Mutating a minibinder against a Phlebotomus collectin-43-like protein

The target is a collectin-43-like protein from Phlebotomus, or possibly one domain of it: MKFLYVFLLLIIKEHSALDFEVHTLQNKTIHISQEKLDWYEAISTCEDNGLEMVTIKSKEEDRAIHQVIKDMNSEILIGGFRFDREDIWRWDNDRTALDYTNWDSGEPKQESSDEPRIYCIFMKPSDGHWKSKWCAEEAIFICQNSDENSKDLEI

The starting binder has 93 residues: MSEEEKVIKRYEEIRKELESIALLLKKVAPELSELPDIPPELLSNPEYLEEIIKDPDEKGKKVAKKLAEFYVWYVEELKKAEKKLEEIIKKKQ

Backbone model:
């Protein structure tokens, strides 16, 4: 009896992990994860839900997202990345180079490593500024709605 | 910066990105160690990647699939940059 109930609760929790905290901004809808994942797992989770990692391409978007996350107690993973031997930061969803940025003082830092790495962008709740960290670091992440879903569903 | 210098810089950036991806792929999916010999259309095939990657850890397969996606995309960008370089060389003749 209790094992079946616990098993059903575990199934419900897995489906509830698909229930992001949803916020509608002026220009997009964002979905904030309930669990901390690394960048690779976060991308997969966004895509499995028909979403994509969030981009921040303007000061207006940055301020709006910051207002949503300002009271959170950990840094927030967003969709920007860079290879360790490159100077170019890109958005994962469309591979465009970043134009707007909001780096914290002294960022982006290049951490030393004896192996090649991909670096990701982490947004600070306290002031909204961005930090560069290894993409294998786990964090709460933000997805956004994908334009691909609209186009692919039209026949 | 001149048009020629921008094209050369872009080409070099793409080559460096491909080198980084190849190193990461060899670490995560040693089965793909012969990347220059694997056609990009195979790397874009999810069934091929699922069969060839022997990592029992589902996380490693997700990493390898994403890196293969990057590799294919940058190979296409490299072809575009090479074509632009060829055009510049022809103009100097």

The site on the target includes a helix bearing W39, Y40 and I43, the strand residues F81, F83 and I118, and loops bearing P116 and many charged side chains. The binder meets it with helices 1 and 5. All structures and binding outcomes here come from computation, not measurement. Each mutant is built on and compared with the template, the best design so far.

Q: Binder F70, in helix 5, lies against target W39, F81, F83 and R95. What does F70→H do to predicted binding?

A: Predicted binding becomes weaker, so F70 stays. The mutant cannot be placed reliably on the target. Histidine keeps a ring but is far more polar, which probably suits this aromatic patch poorly.

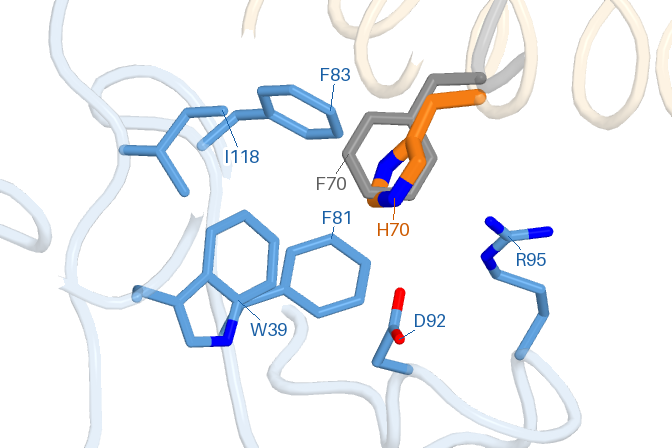
F70→H laid onto the template's pose by target W39, F81, F83 and R95, with the old side chain gray, the new one orange and target residues blue. The close-ups each come from a single predicted structure, whose polar contacts are dashed; the text follows the consensus of the predictions, so the two can differ.

Q: Binder L24, in helix 1, touches target P116 and I118, and binder V63, in helix 5, touches target Y40. If we make L24→V and V63→F, do we lose affinity?

A: Yes, predicted affinity falls, and both mutations are dropped. No dependable pose emerges. Valine may be too short at 24, or phenylalanine too bulky at 63, but their effects cannot be separated.

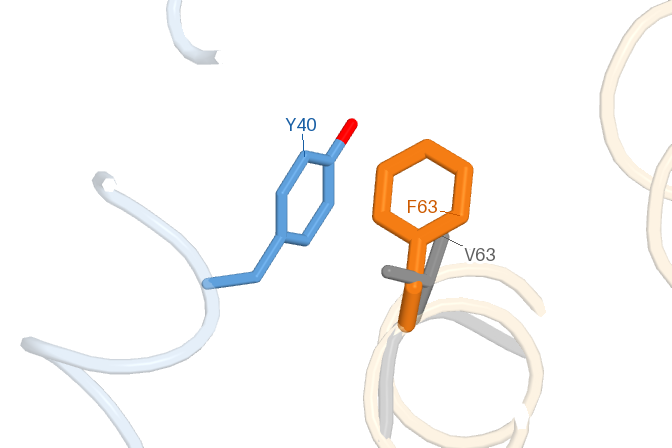
V63→F laid onto the template's pose beside target Y40.

Q: Does V63→A alone, at the binder's contact with target Y40, strengthen or weaken the complex?

A: It greatly weakens the predicted complex, leaving no trustworthy pose, and V63 stays. Alanine lacks valine's two branching methyl groups, so the loss suggests that nonpolar contact with the tyrosine ring matters.

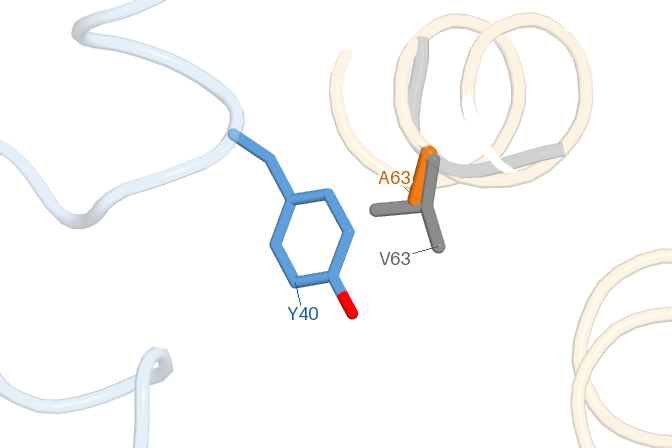
V63→A laid onto the template's pose beside target Y40.

Q: Binder I21, in helix 1, rests on target F83, while binder L67, in helix 5, only grazes target I118. Is the mutant with I21→E and L67→K an improvement or a regression?

A: A regression in predicted binding, so the template stands. The binder's placement becomes uncertain. Both mutations bring charges toward nonpolar surface, where shedding water is probably costly, and either could be responsible.

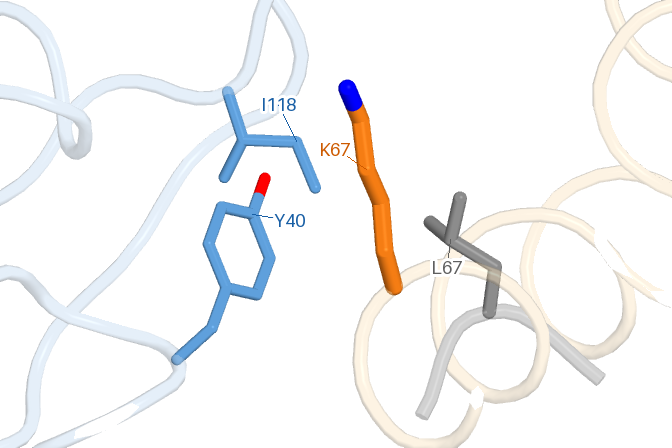
L67→K near target Y40 and I118.

Q: Binder W73, in helix 5, leans on target R95. What consequence does W73→Y have for binding?

A: Binding is predicted to weaken, and W73 stays. There is no reliable pose to inspect, but tryptophan's broad ring system plausibly covers the arginine better than tyrosine's single ring.

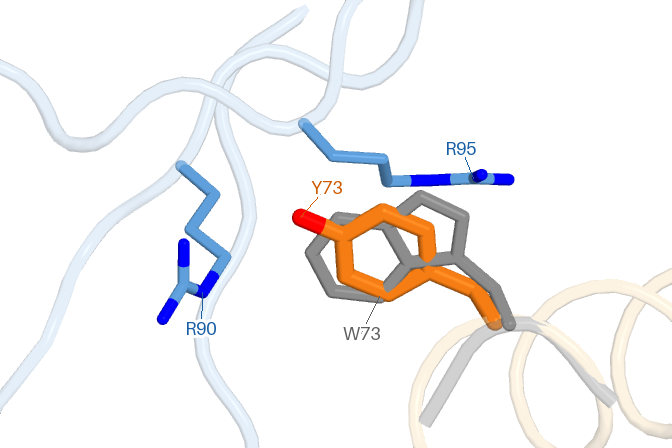
W73→Y laid onto the template's pose by target R90 and R95.

Q: Binder E69, in helix 5, forms a salt bridge with target R95. If we make E69→F, do we lose affinity?

A: Yes, predicted affinity falls sharply, and E69 stays. The mutant finds no convincing position on the target. Phenylalanine cannot form the salt bridge, which may be especially useful because the positive binder K66 also lies near target R95.

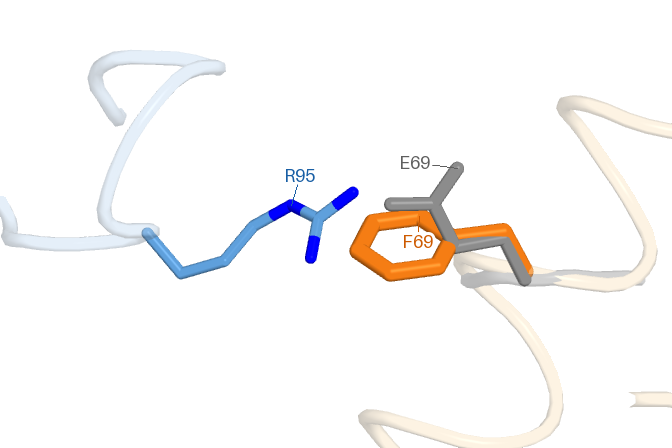
E69→F laid onto the template's pose beside target R95.

Q: Binder E17, in helix 1, touches target F83 and E86, and shares the latter's negative charge. Does E17→I strengthen or weaken the complex?

A: It greatly strengthens the predicted complex, and this mutant becomes the template. I17 contacts target F83, R85 and E86. Elsewhere, binder R10 gains a salt bridge to target E86, binder E13 meets that same glutamate, and binder S20 reaches target P116. The likely benefit is twofold: a repulsion disappears, and the target's F83 ring gets a nonpolar neighbor.

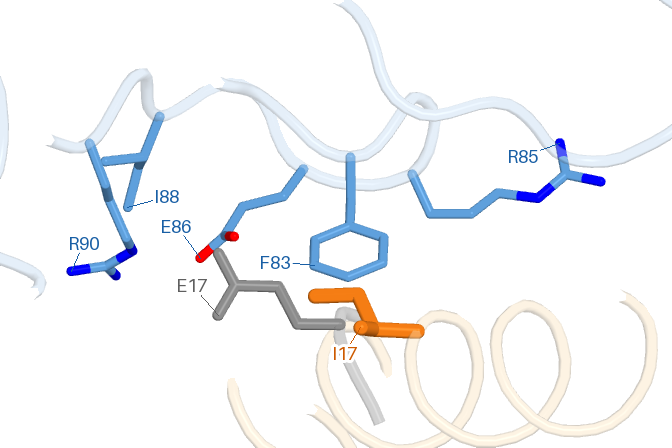
E17→I among target F83, R85 and E86.

Q: In this template, binder F70 touches target W39, F81, F83, R95 and I118. In terms of binding, is F70→L an improvement or a regression?

A: A predicted improvement, and L70 is carried forward. It keeps target F81, F83 and R95 as partners, while binder I17 loses target R85. The contacts alone do not explain the gain. Leucine may fit more comfortably than a rigid ring while remaining nonpolar, unlike histidine.

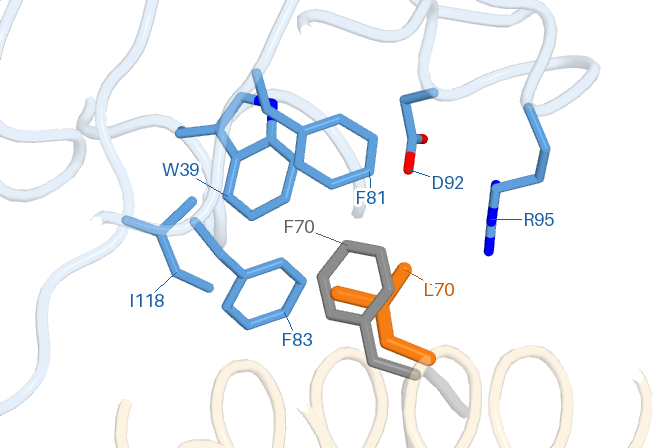
F70→L among target W39, F81, F83, R95 and I118.

Q: Binder L24 sits against target P116 and I118. What consequence does L24→F have for binding?

A: Essentially none is predicted, so L24 stays. F24 keeps only target P116, which binder S20 and L23 no longer touch, and binder K59 loses its salt bridge to target D38. In exchange, binder S20 hydrogen-bonds to target R85, and binder K62 meets target Y40 and pairs with target E41. These shifts may roughly cancel.

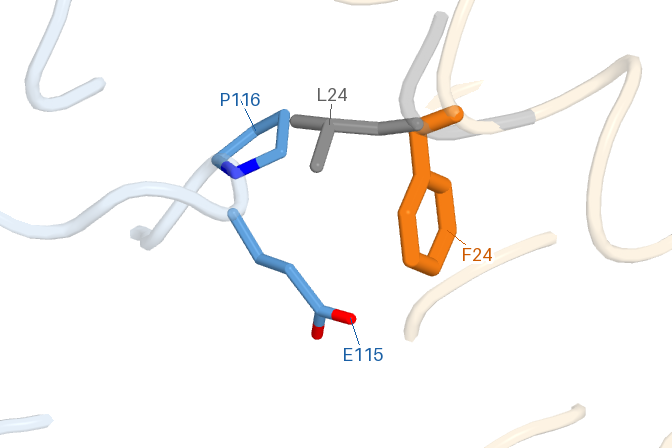
L24→F by target E115 and P116, with the template laid onto the mutant's pose.

Q: Binder R15, in helix 1, has no consistent contact with the target. If we make R15→K, do we lose affinity?

A: No, predicted affinity is about the same, and the template stands. K15 also lacks a steady partner. Exchanging one positive side chain for another outside the interface presumably changes little for the target.

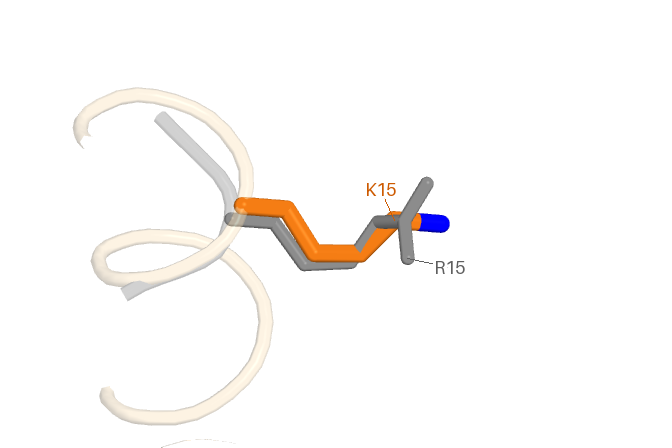
R15→K, with no target residue near enough to draw.

Q: Binder L23, in helix 1, touches target P116. Binder K66, in helix 5, lies along target W39, Y40 and I43, pairs with target D92 and sits near the positive target R95. Do L23→Y and K66→R together strengthen or weaken the complex?

A: They are predicted to do neither, and are not kept. Y23 touches target E115 and P116. R66 retains target Y40 and I43 but moves its salt bridge to target E47. Binder L70 gains target W39, while binder E69 loses its bridge to target R95. Gains may offset losses, and that bridge appears dispensable here, so its absence may not fully explain the E69→F result.

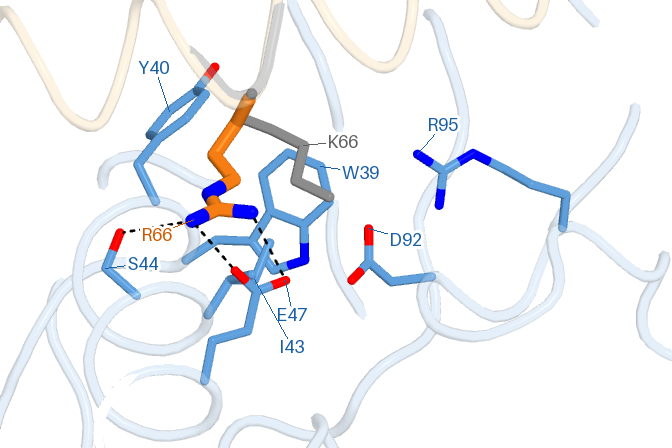
K66→R among target W39, Y40, I43, E47, D92 and R95.

Q: Binder E13, in helix 1, sits near the like charge of target E86, and binder P56, in a loop, has no steady target partner. Is the mutant with E13→K and P56→L an improvement or a regression?

A: An improvement in predicted binding, and both mutations enter the template. K13 forms a salt bridge with target D87, while L56 still makes no lasting contact. Replacing repulsion with attraction is a plausible cause, but the loop mutation could contribute indirectly.

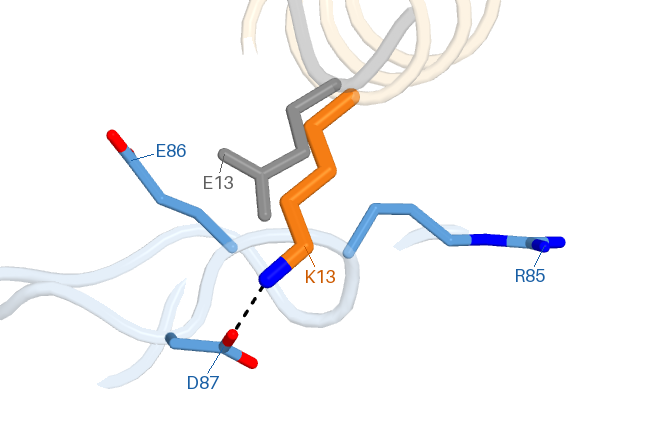
E13→K near target R85, E86 and D87.

Q: Binder W73 now rests on target R90 and R95. Its helix 5 neighbor Y74 touches target F83 and E86, hydrogen-bonding to the latter. What do W73→P and Y74→R do to binding?

A: Predicted binding becomes much weaker, and both are discarded. No reliable pose remains. Proline removes the large ring and may distort the helix, while arginine brings positive charge near the target's F83 and arginines. Either or both could do the damage.

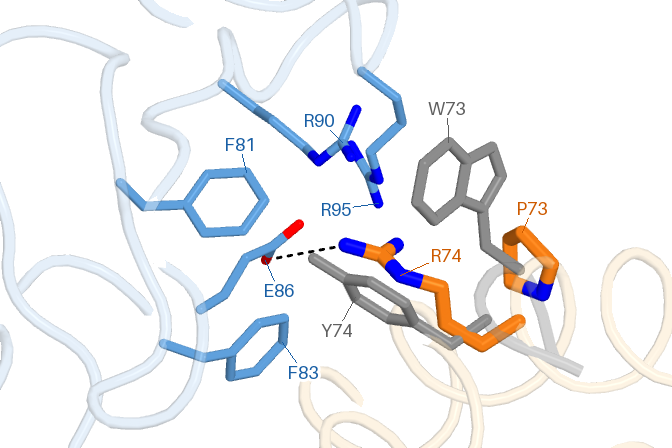
W73→P and Y74→R near target F83, E86, R90 and R95.

Q: Binder L70 currently nestles against target F81 and F83. If we make L70→V, do we lose affinity?

A: Yes, predicted affinity falls, so L70 stays. V70 merely brushes target R95. Binder Y74 also stops packing against target E86, although binder E69 is no longer near the like charge of target E47. Valine is probably too short to reach the aromatic patch, so nonpolar character alone seems insufficient.

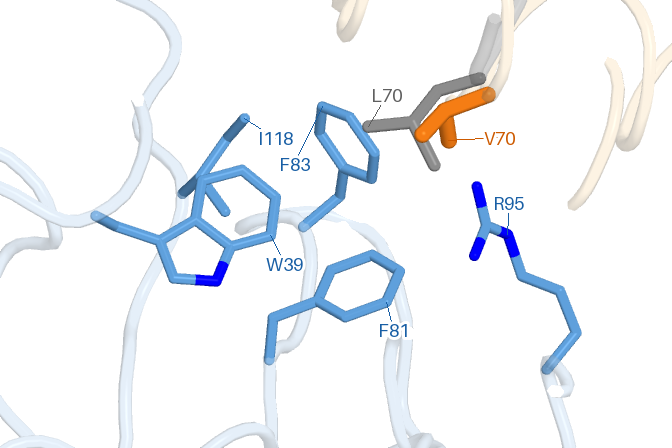
L70→V near target W39, F81, F83 and R95.

Q: Binder R10, in helix 1, forms a salt bridge with target E86 but lies near the positive target R90. Does R10→E strengthen or weaken the complex?

A: Neither, by prediction, and R10 stays. E10 has no persistent target contact. An attraction and a repulsion vanish together, which may explain the even result.

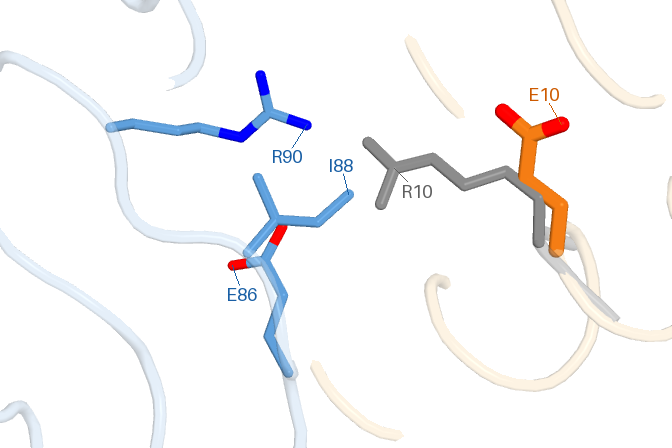
R10→E near target E86, I88 and R90.

Q: Binder K13 pairs with target D87, and binder Y74 touches target F83 and E86, with a hydrogen bond to the glutamate. Is the mutant with K13→E and Y74→V an improvement or a regression?

A: A predicted improvement, and it becomes the template. E13 just grazes target R85, and V74 keeps target F83. Binder K16 now meets target R85, binder S20 hydrogen-bonds to target D84 and leaves target P116, and binder W73 reaches target F83. Binder K59 loses its salt bridge to target E41. The smaller residue at 74 may let the helices settle differently, although neither mutation is tested alone. The gain comes without either of the polar bonds that K13 and Y74 supply.

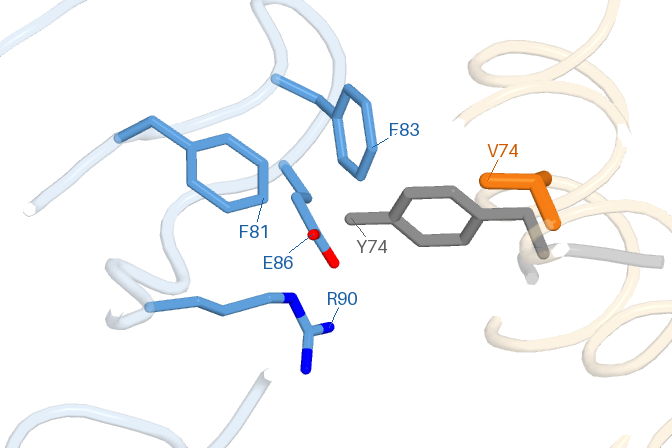
Y74→V near target F81, F83, E86 and R90.

This last template is the best design overall and is predicted to bind far better than the start. It carries E17→I, P56→L, F70→L and Y74→V, with position 13 back to glutamate.

Its sequence is: MSEEEKVIKRYEEIRKILESIALLLKKVAPELSELPDIPPELLSNPEYLEEIIKDLDEKGKKVAKKLAELYVWVVEELKKAEKKLEEIIKKKQ

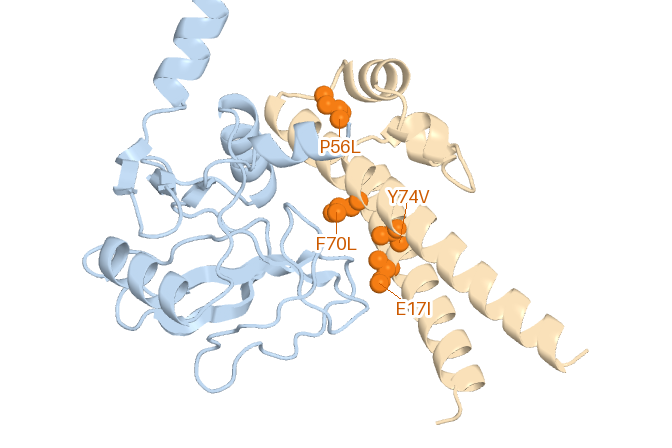
The final complex, with the target pale blue, the binder pale orange and side chains that differ from the start as orange spheres.

For this target, the predictions favor a nonpolar core of well-fitted side chains. Binder I17, I21, L70, W73 and V74 gather around target F83, with L70 also reaching target W39 and F81. Isoleucine in place of glutamate at 17 gives the clearest gain. At 70, leucine is preferred to phenylalanine and valine, and at 73, tryptophan is preferred to tyrosine. Binder V63 covers target Y40, while binder L23 and L24 cover target P116, where larger rings appear to be tolerated.

Around that core, the predictions favor keeping binder E69 near target R95. Binder K27, K59 and K66 pair with target E115, D38 and D92 respectively, though their individual worth is untested, and binder positions 10, 13 and 15 seem permissive. The changes to avoid are bringing charged or polar groups onto the aromatic patch, placing an acid at 17 beside target E86, shortening the side chains at 63 or 70 below valine and leucine respectively, putting phenylalanine at 69 and, probably, introducing proline into helix 5.